Client: Which surface of the target does this minibinder cover? The target is a ribonuclease P protein component from Bacteria candidate phyla.

Target sequence: MSFKKKPPTSPDVNRAIKRGVKHGNNCFAVFAVPCSDTNSLKPRLFTATISKKFIKKSVDRNLLKRRVRGIFAKNSALFEGKDVVVMARSGSSGLKTFKETEETLLSLFKLYGKTK

Starting binder: TKKEKENEEEIYEDALAIYDYLKGDDDDDGEDNAVEVIAAFLAKMDVDDATAEKILSRMSRDTGLSPSSVQSIIKLYKDFKSDNKKKKKKKKKK

Here is the predicted structure of the unmutated complex.
Amino acid sequence: MSFKKKPPTSPDVNRAIKRGVKHGNNCFAVFAVPCSDTNSLKPRLFTATISKKFIKKSVDRNLLKRRVRGIFAKNSALFEGKDVVVMARSGSSGLKTFKETEETLLSLFKLYGKTK
Amino acid sequence: TKKEKENEEEIYEDALAIYDYLKGDDDDDGEDNAVEVIAAFLAKMDVDDATAEKILSRMSRDTGLSPSSVQSIIKLYKDFKSDNKKKKKKKKKK
């Protein structure tokens, strides 16, 4: 019997928000919670919807989502066995480059590695 | 004070993002799903009642969040805050 990972659902996102460790800055809020599937060590990213109130154009929202996914993939070792939610805040509309986005998001991701 | 205003704005923006995500593309009563999560989030952030009401009034003005949903969130938020206080008292009294 093959194991199949389910796509992100509302209950998994709700659990990360309700029980997860939150860190935020003016561009992002990040929530991380241990995976409900204790057999999985793979981190899962649940990218939250970027509000149209913050970023009006869908092409810009999709670009930010793609950058967030790439940055998470490069740093996924910080989140082994975790379900992670990233939500954009109003400041994210000012992120012009991949490097700016990366620096801003890493300032939050590093906090999860320091809780030893 | 100024630090409390900055924290309130961050809490408002996170609540708005939660609402937009849970209400999002789903016309299947997504607002009801958002009610519980927003109430739990506000209680987790330990905002006082006046701040919570201000945030929710702003959300209702800025979005389509209904007055009945605002009332439901306030009721659940107070319940969740009461539960959190009981947990703190248990820890301190042990």

Consultant: It covers a helix, neighboring strands and a loop. Target V13, I17, F31 and M87 offer hydrophobic surface, bordered by the positive K18, K22, K53 and R89. Every structure and binding verdict here comes from computation rather than experiment.

Client: Each round's swaps are made in the binder and compared with the parent, the best design so far. What do L22E and M45E do?

Consultant: Predicted binding is weaker, so the parent stays. L22 only grazes target S10, and M45 target K22. The variant has no reliable placement, leaving the cause unclear.

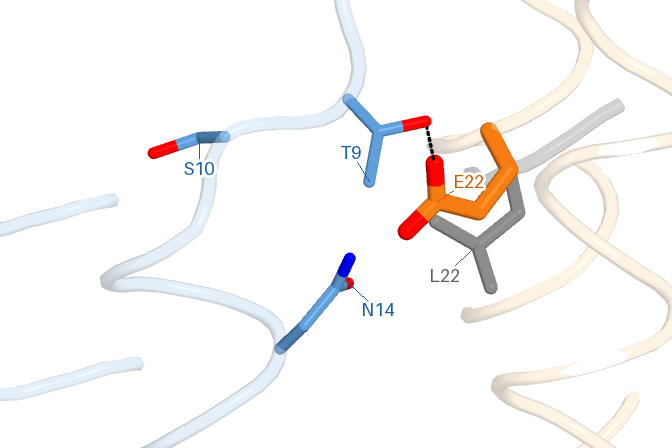
L22E near target T9, S10 and N14, with the old side chain gray, the new one orange and target residues blue. Throughout, dashed lines are the polar contacts of just the one model drawn; the text counts only contacts that most of the models share.

Client: What about Y21F with E36Y?

Consultant: Predicted affinity is about the same, and neither is kept. Without its hydroxyl, F21 retains target V13, A48 and T49 and adds T47. Y36 gains a hydrogen bond to target N14, while binder D62 loses target K53.

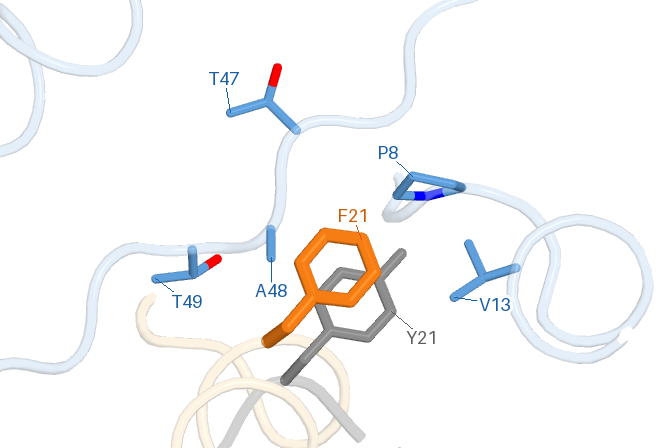
Y21F with target V13, T47, A48 and T49.

Client: And Y12E with D14Y?

Consultant: This pair is expected to reduce affinity and is dropped. Y12 merely brushes target K53, but D14 forms salt bridges with target K22 and R89. Losing that charge is the likelier cause, though the variant cannot be placed confidently.

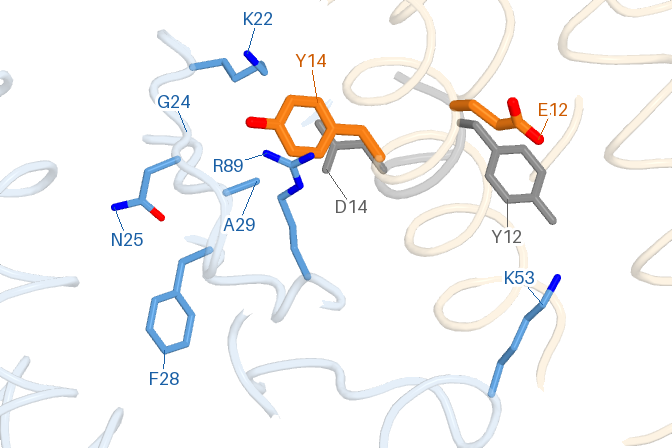
D14Y and Y12E near target K22, K53 and R89.

Client: How do K3L and A17H fare?

Consultant: Predicted binding is essentially unchanged, so the parent stands. Position 3 makes no lasting contact either way. A17 touches only target M87, whereas H17 also reaches I50, S51 and A88, hydrogen bonding to the A88 backbone. Extra contacts need not bring a gain.

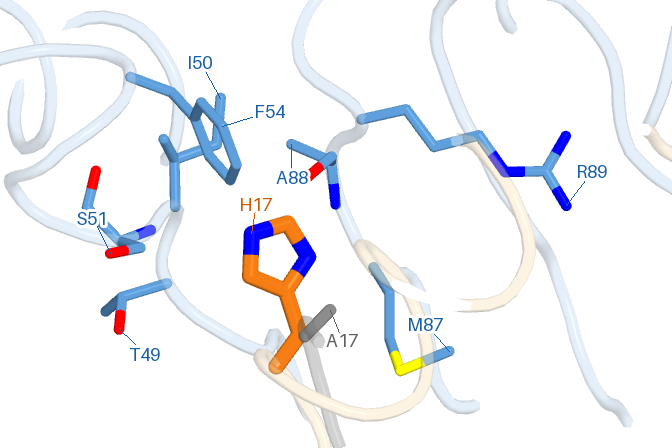
A17H with target I50, S51, M87 and A88.

Client: What happens with E10K and A17N?

Consultant: Predicted affinity is higher, making this the new parent. K10 stays against target R89 and adds a hydrogen bond to N26. N17 keeps target M87 and bonds to the A88 backbone, as histidine does. Either swap could be responsible.

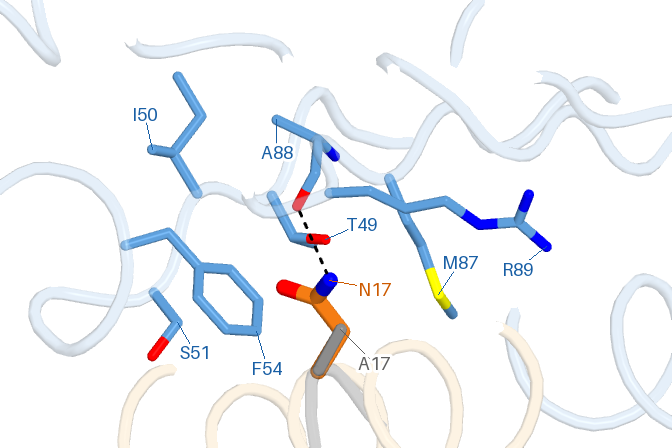
A17N with target S51, M87 and A88.

Client: How about D14Y with I18F?

Consultant: Predicted binding is much weaker, and both are discarded. There is no trustworthy pose, but tyrosine cannot supply D14's salt bridges, and phenylalanine may crowd the spot where I18 meets target I17 and M87.

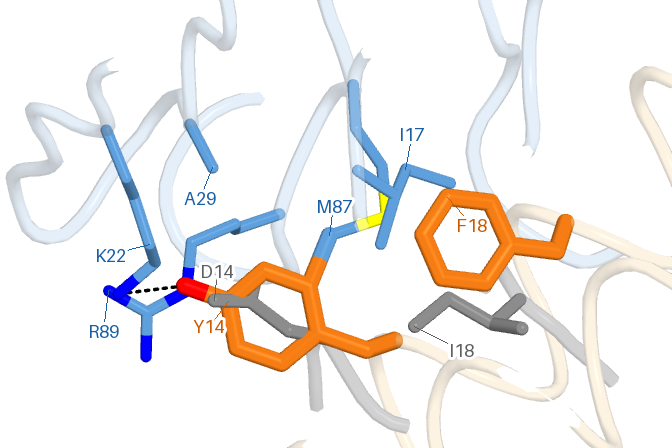
D14Y and I18F near target I17, K22, M87 and R89.

Client: And D14S with I18K?

Consultant: These are expected to reduce affinity sharply, so the parent stays. Placement is again uncertain. Serine removes the negative charge, while lysine would bring a positive one to the hydrophobic patch.

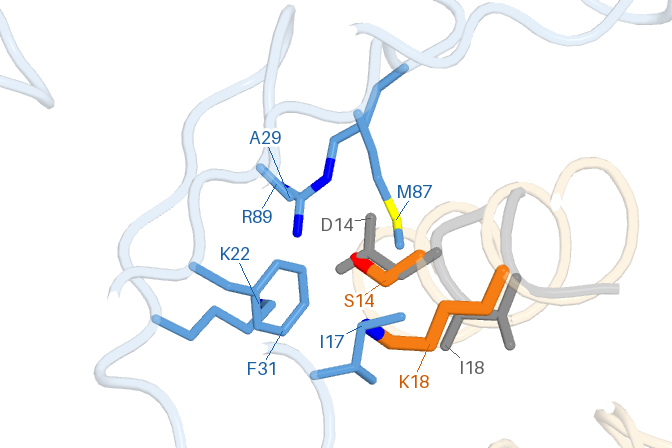
D14S and I18K, laid onto the parent's pose, near target I17, K22, M87 and R89.

Client: What of D14W and Y21L?

Consultant: Predicted affinity is far lower, and neither is retained. No dependable pose emerges. The swaps remove both D14's charge and the ring lying against target V13, T47 and T49, so the blame cannot be divided.

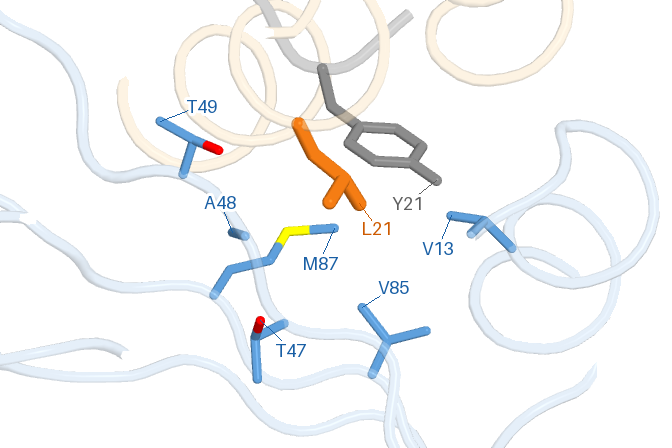
Y21L near target V13, T47 and T49.

Client: What comes of E13D with D20N?

Consultant: Predicted binding is weaker, so they are set aside. The shorter D13 preserves E13's hydrogen bonds to target S90, but N20 loses D20's bond to target S51. Binder L16 also slips off target K53, and Y21 trades target T49 for A48. A looser hold on that loop may explain it.

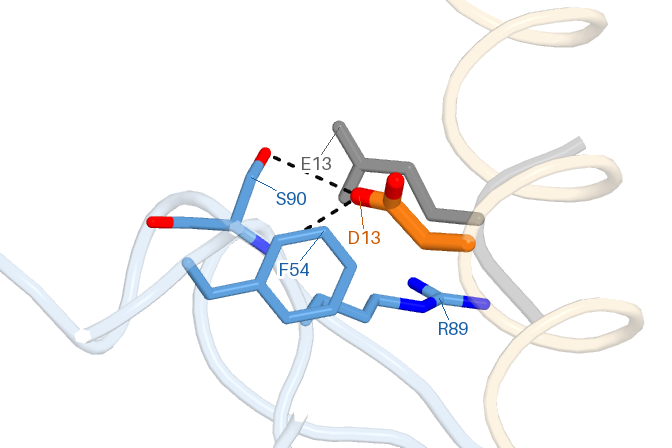
E13D with target F54, R89 and S90.

Client: What about K10F, A40G and M45E together?

Consultant: The trio is expected to enhance affinity and becomes the parent. F10 gives up a hydrogen bond but rests against target N26 and R89, without lysine's like charge beside the arginine. G40 largely withdraws from target K18, and E45 turns a simple contact with target K22 into a salt bridge. Credit is uncertain, though M45E's success in this company casts suspicion on its earlier partner, L22E.

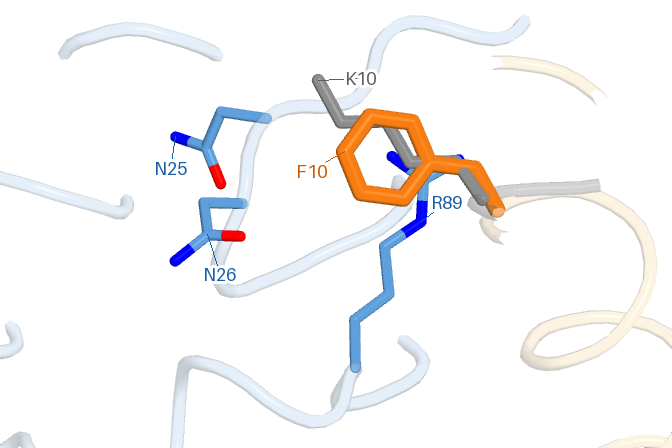
K10F with target N25, N26 and R89.

Client: And F10I with D14N?

Consultant: Predicted affinity is much lower, so the parent holds. The variant lacks a credible pose. Isoleucine removes the ring beside target R89, and asparagine keeps aspartate's shape without its charge. Every D14 replacement so far loses, suggesting the charge matters, although each has a companion swap.

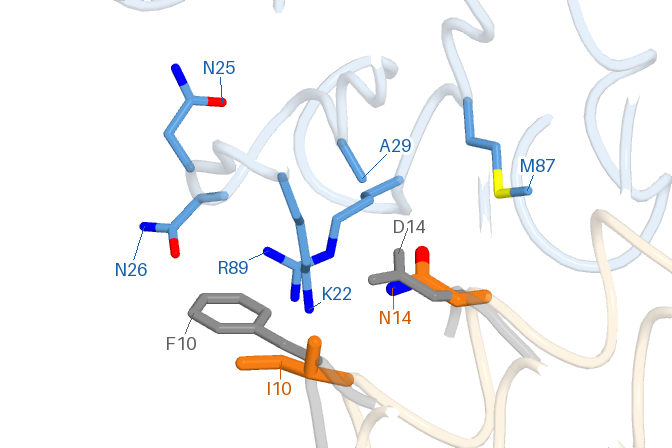
D14N and F10I near target K22, N26 and R89.

Client: How do L16V and E36D do?

Consultant: Predicted binding is stronger, and both are carried forward. V16 keeps target F54 but lets go of K53, while D36 maintains E36's salt bridge with target K18. The contacts do not explain the gain.

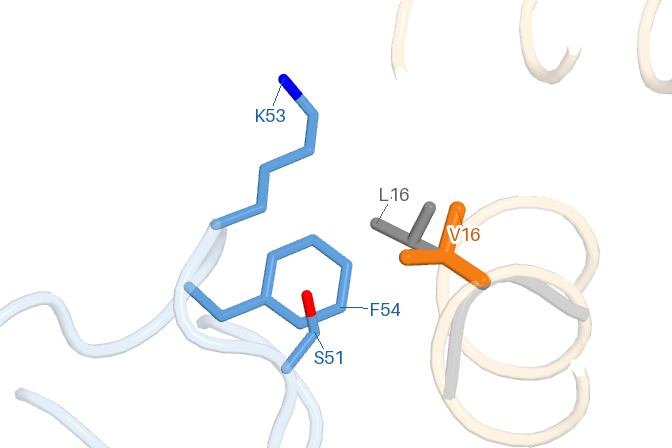
L16V with target S51, K53 and F54.

Client: What about Y21R, D28P and K44E?

Consultant: They are expected to reduce affinity greatly and are dropped. R21 keeps target V13 but abandons T47 and T49 for P8. E44 loses K44's hydrogen bonds to the backbone of target I17, K18 and G20, plausibly because a carboxylate cannot donate to carbonyls as lysine can. Loop position 28 has no steady contact before or after.

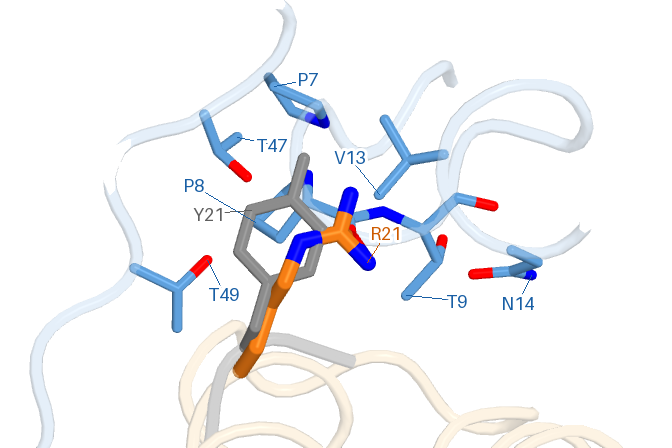
Y21R with target P8, V13, T47 and T49.

Client: And I18V with E45N?

Consultant: Predicted affinity is lower, leaving the parent in place. V18 still meets target I17 and M87, with one carbon fewer, and N45 exchanges the salt bridge to target K22 for a hydrogen bond. Either could cost some grip.

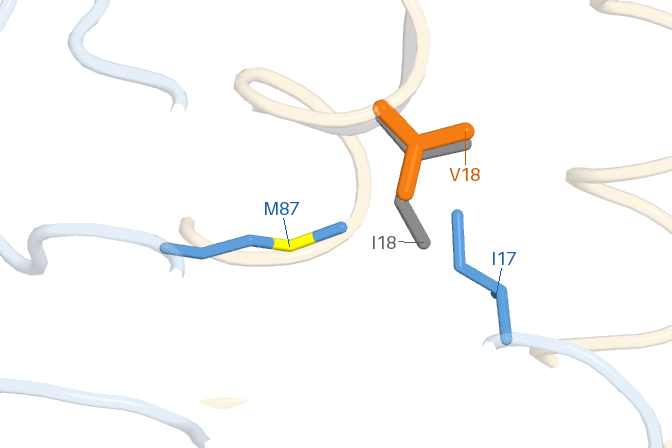
I18V with target I17 and M87.

Client: How about I18E and F41Y?

Consultant: Predicted binding is far weaker, so neither stays. Y41 keeps F41's contacts with target I17 and F31 and adds a hydrogen bond to K22. E18 still lies against target I17 and M87, where burying a charge is probably costly.

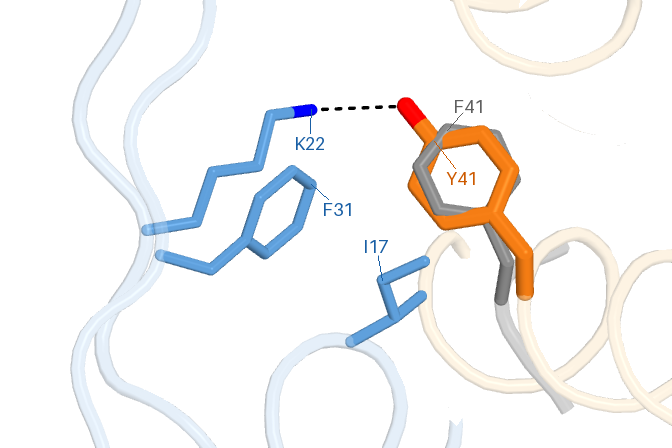
F41Y with target I17, K22 and F31.

Client: What do L22F and V37T bring?

Consultant: Predicted affinity is higher, giving a new parent. Where L22 scarcely reaches the target, F22 lies across its S10, V13 and N14. T37 keeps V37's contact with target I17, loses K18 and hydrogen bonds to N14. Binder D36 also bonds to target N14, and binder F80 meets target K18. Fuller coverage of this helix probably helps.

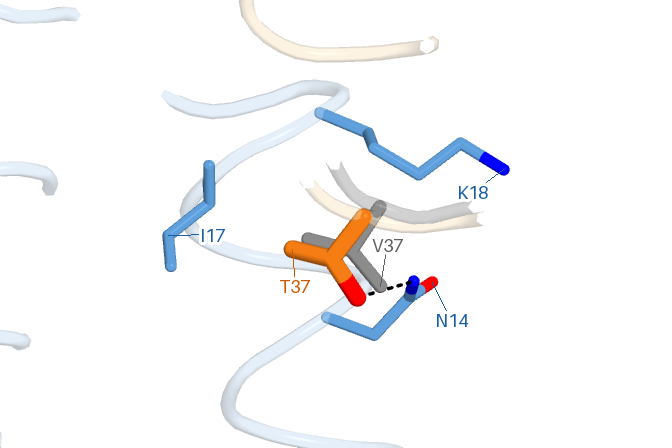
V37T with target N14, I17 and K18.

Client: And V16E, I18W and F80Q?

Consultant: Predicted binding is much weaker, and all are rejected. E16 trades target F54 for a salt bridge with K53, and Q80 loses target K18. W18 reaches additional target residues F31, A48 and V85, but binder N17 loses target S51 and F54. The large ring may be forcing the interface out of position.

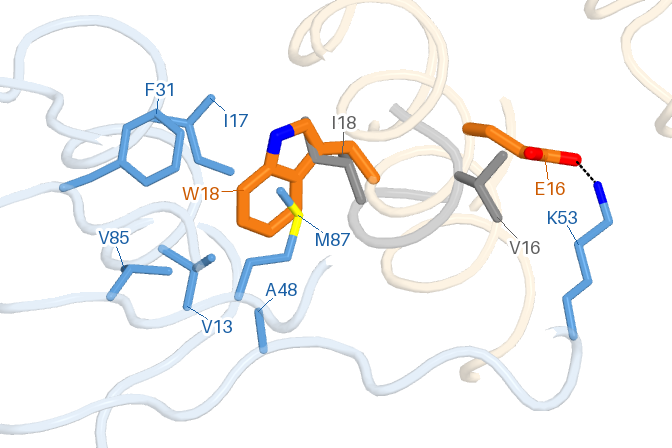
I18W and V16E with target I17, F31, K53 and M87.

Client: What happens with D36Q and G40Q?

Consultant: The pair is expected to reduce affinity, so the parent remains. Q36 loses both the hydrogen bond to target N14 and the salt bridge to K18. Q40 gains contact with target K18 as binder F80 loses it, apparently a poor exchange for the charge pairing.

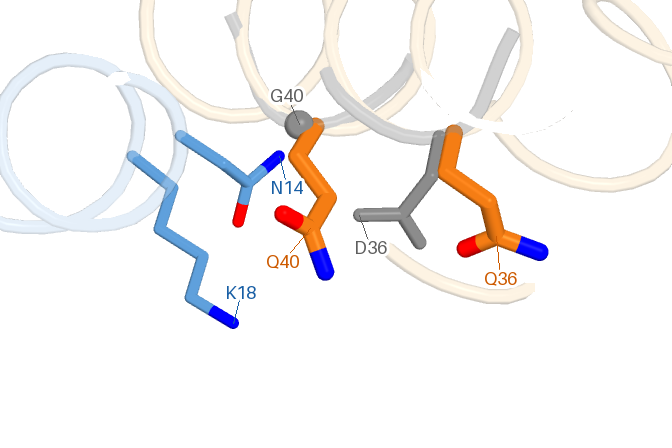
G40Q and D36Q with target N14 and K18.

Client: What about D29E and F80D?

Consultant: Predicted affinity barely moves, and the parent is kept. Loop position 29 stays clear of the target. D80 gives up F80's contact with target K18, which therefore seems dispensable.

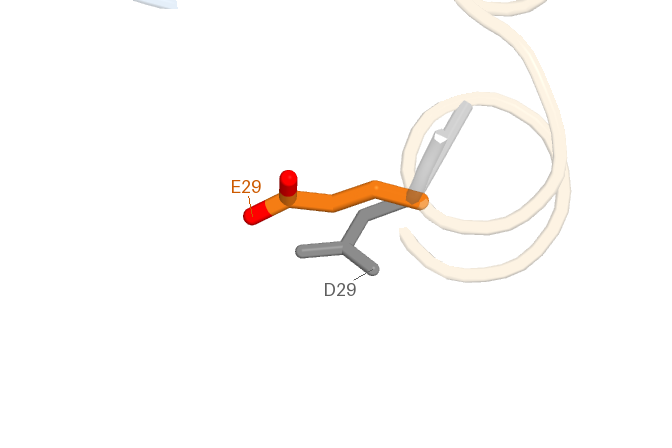
D29E, with no target residue close enough to be drawn.

Client: Which design is best overall?

Consultant: The parent formed by L22F and V37T, which also carries F10, V16, N17, D36, G40 and E45. Its predicted binding is far stronger than the starting design's, and its modelled interface is confident.

Final binder: TKKEKENEEFIYEDAVNIYDYFKGDDDDDGEDNAVDTIAGFLAKEDVDDATAEKILSRMSRDTGLSPSSVQSIIKLYKDFKSDNKKKKKKKKKK

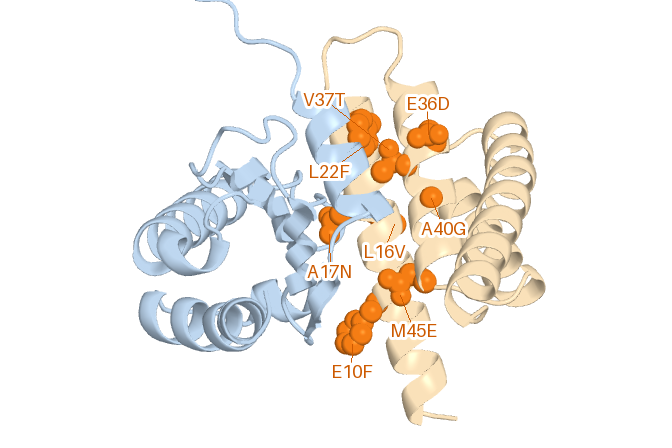
The final complex, with the target pale blue, the binder pale orange and side chains that differ from the start as orange spheres.

Client: So what does this target want from a binder?

Consultant: The predictions favor a hydrophobic center ringed by matched polar groups, though grouped swaps leave individual roles as inferences. Binder I18 and F41 cover target I17, M87 and F31, while rings at 21 and 22 cover target V13. F10 lies against target R89, and V16 against target F54.

Acids suit binder position 14, facing target K22 and R89, along with 36, facing K18, and 45, facing K22. Hydrogen bonds join binder E13 to target S90, N17 to the A88 backbone, D20 to S51, T37 to N14 and K44 to the G20 backbone.

The predictions argue against neutralizing those acids, putting charge or large rings at 18, removing the ring at 21 or reversing the charge at 44.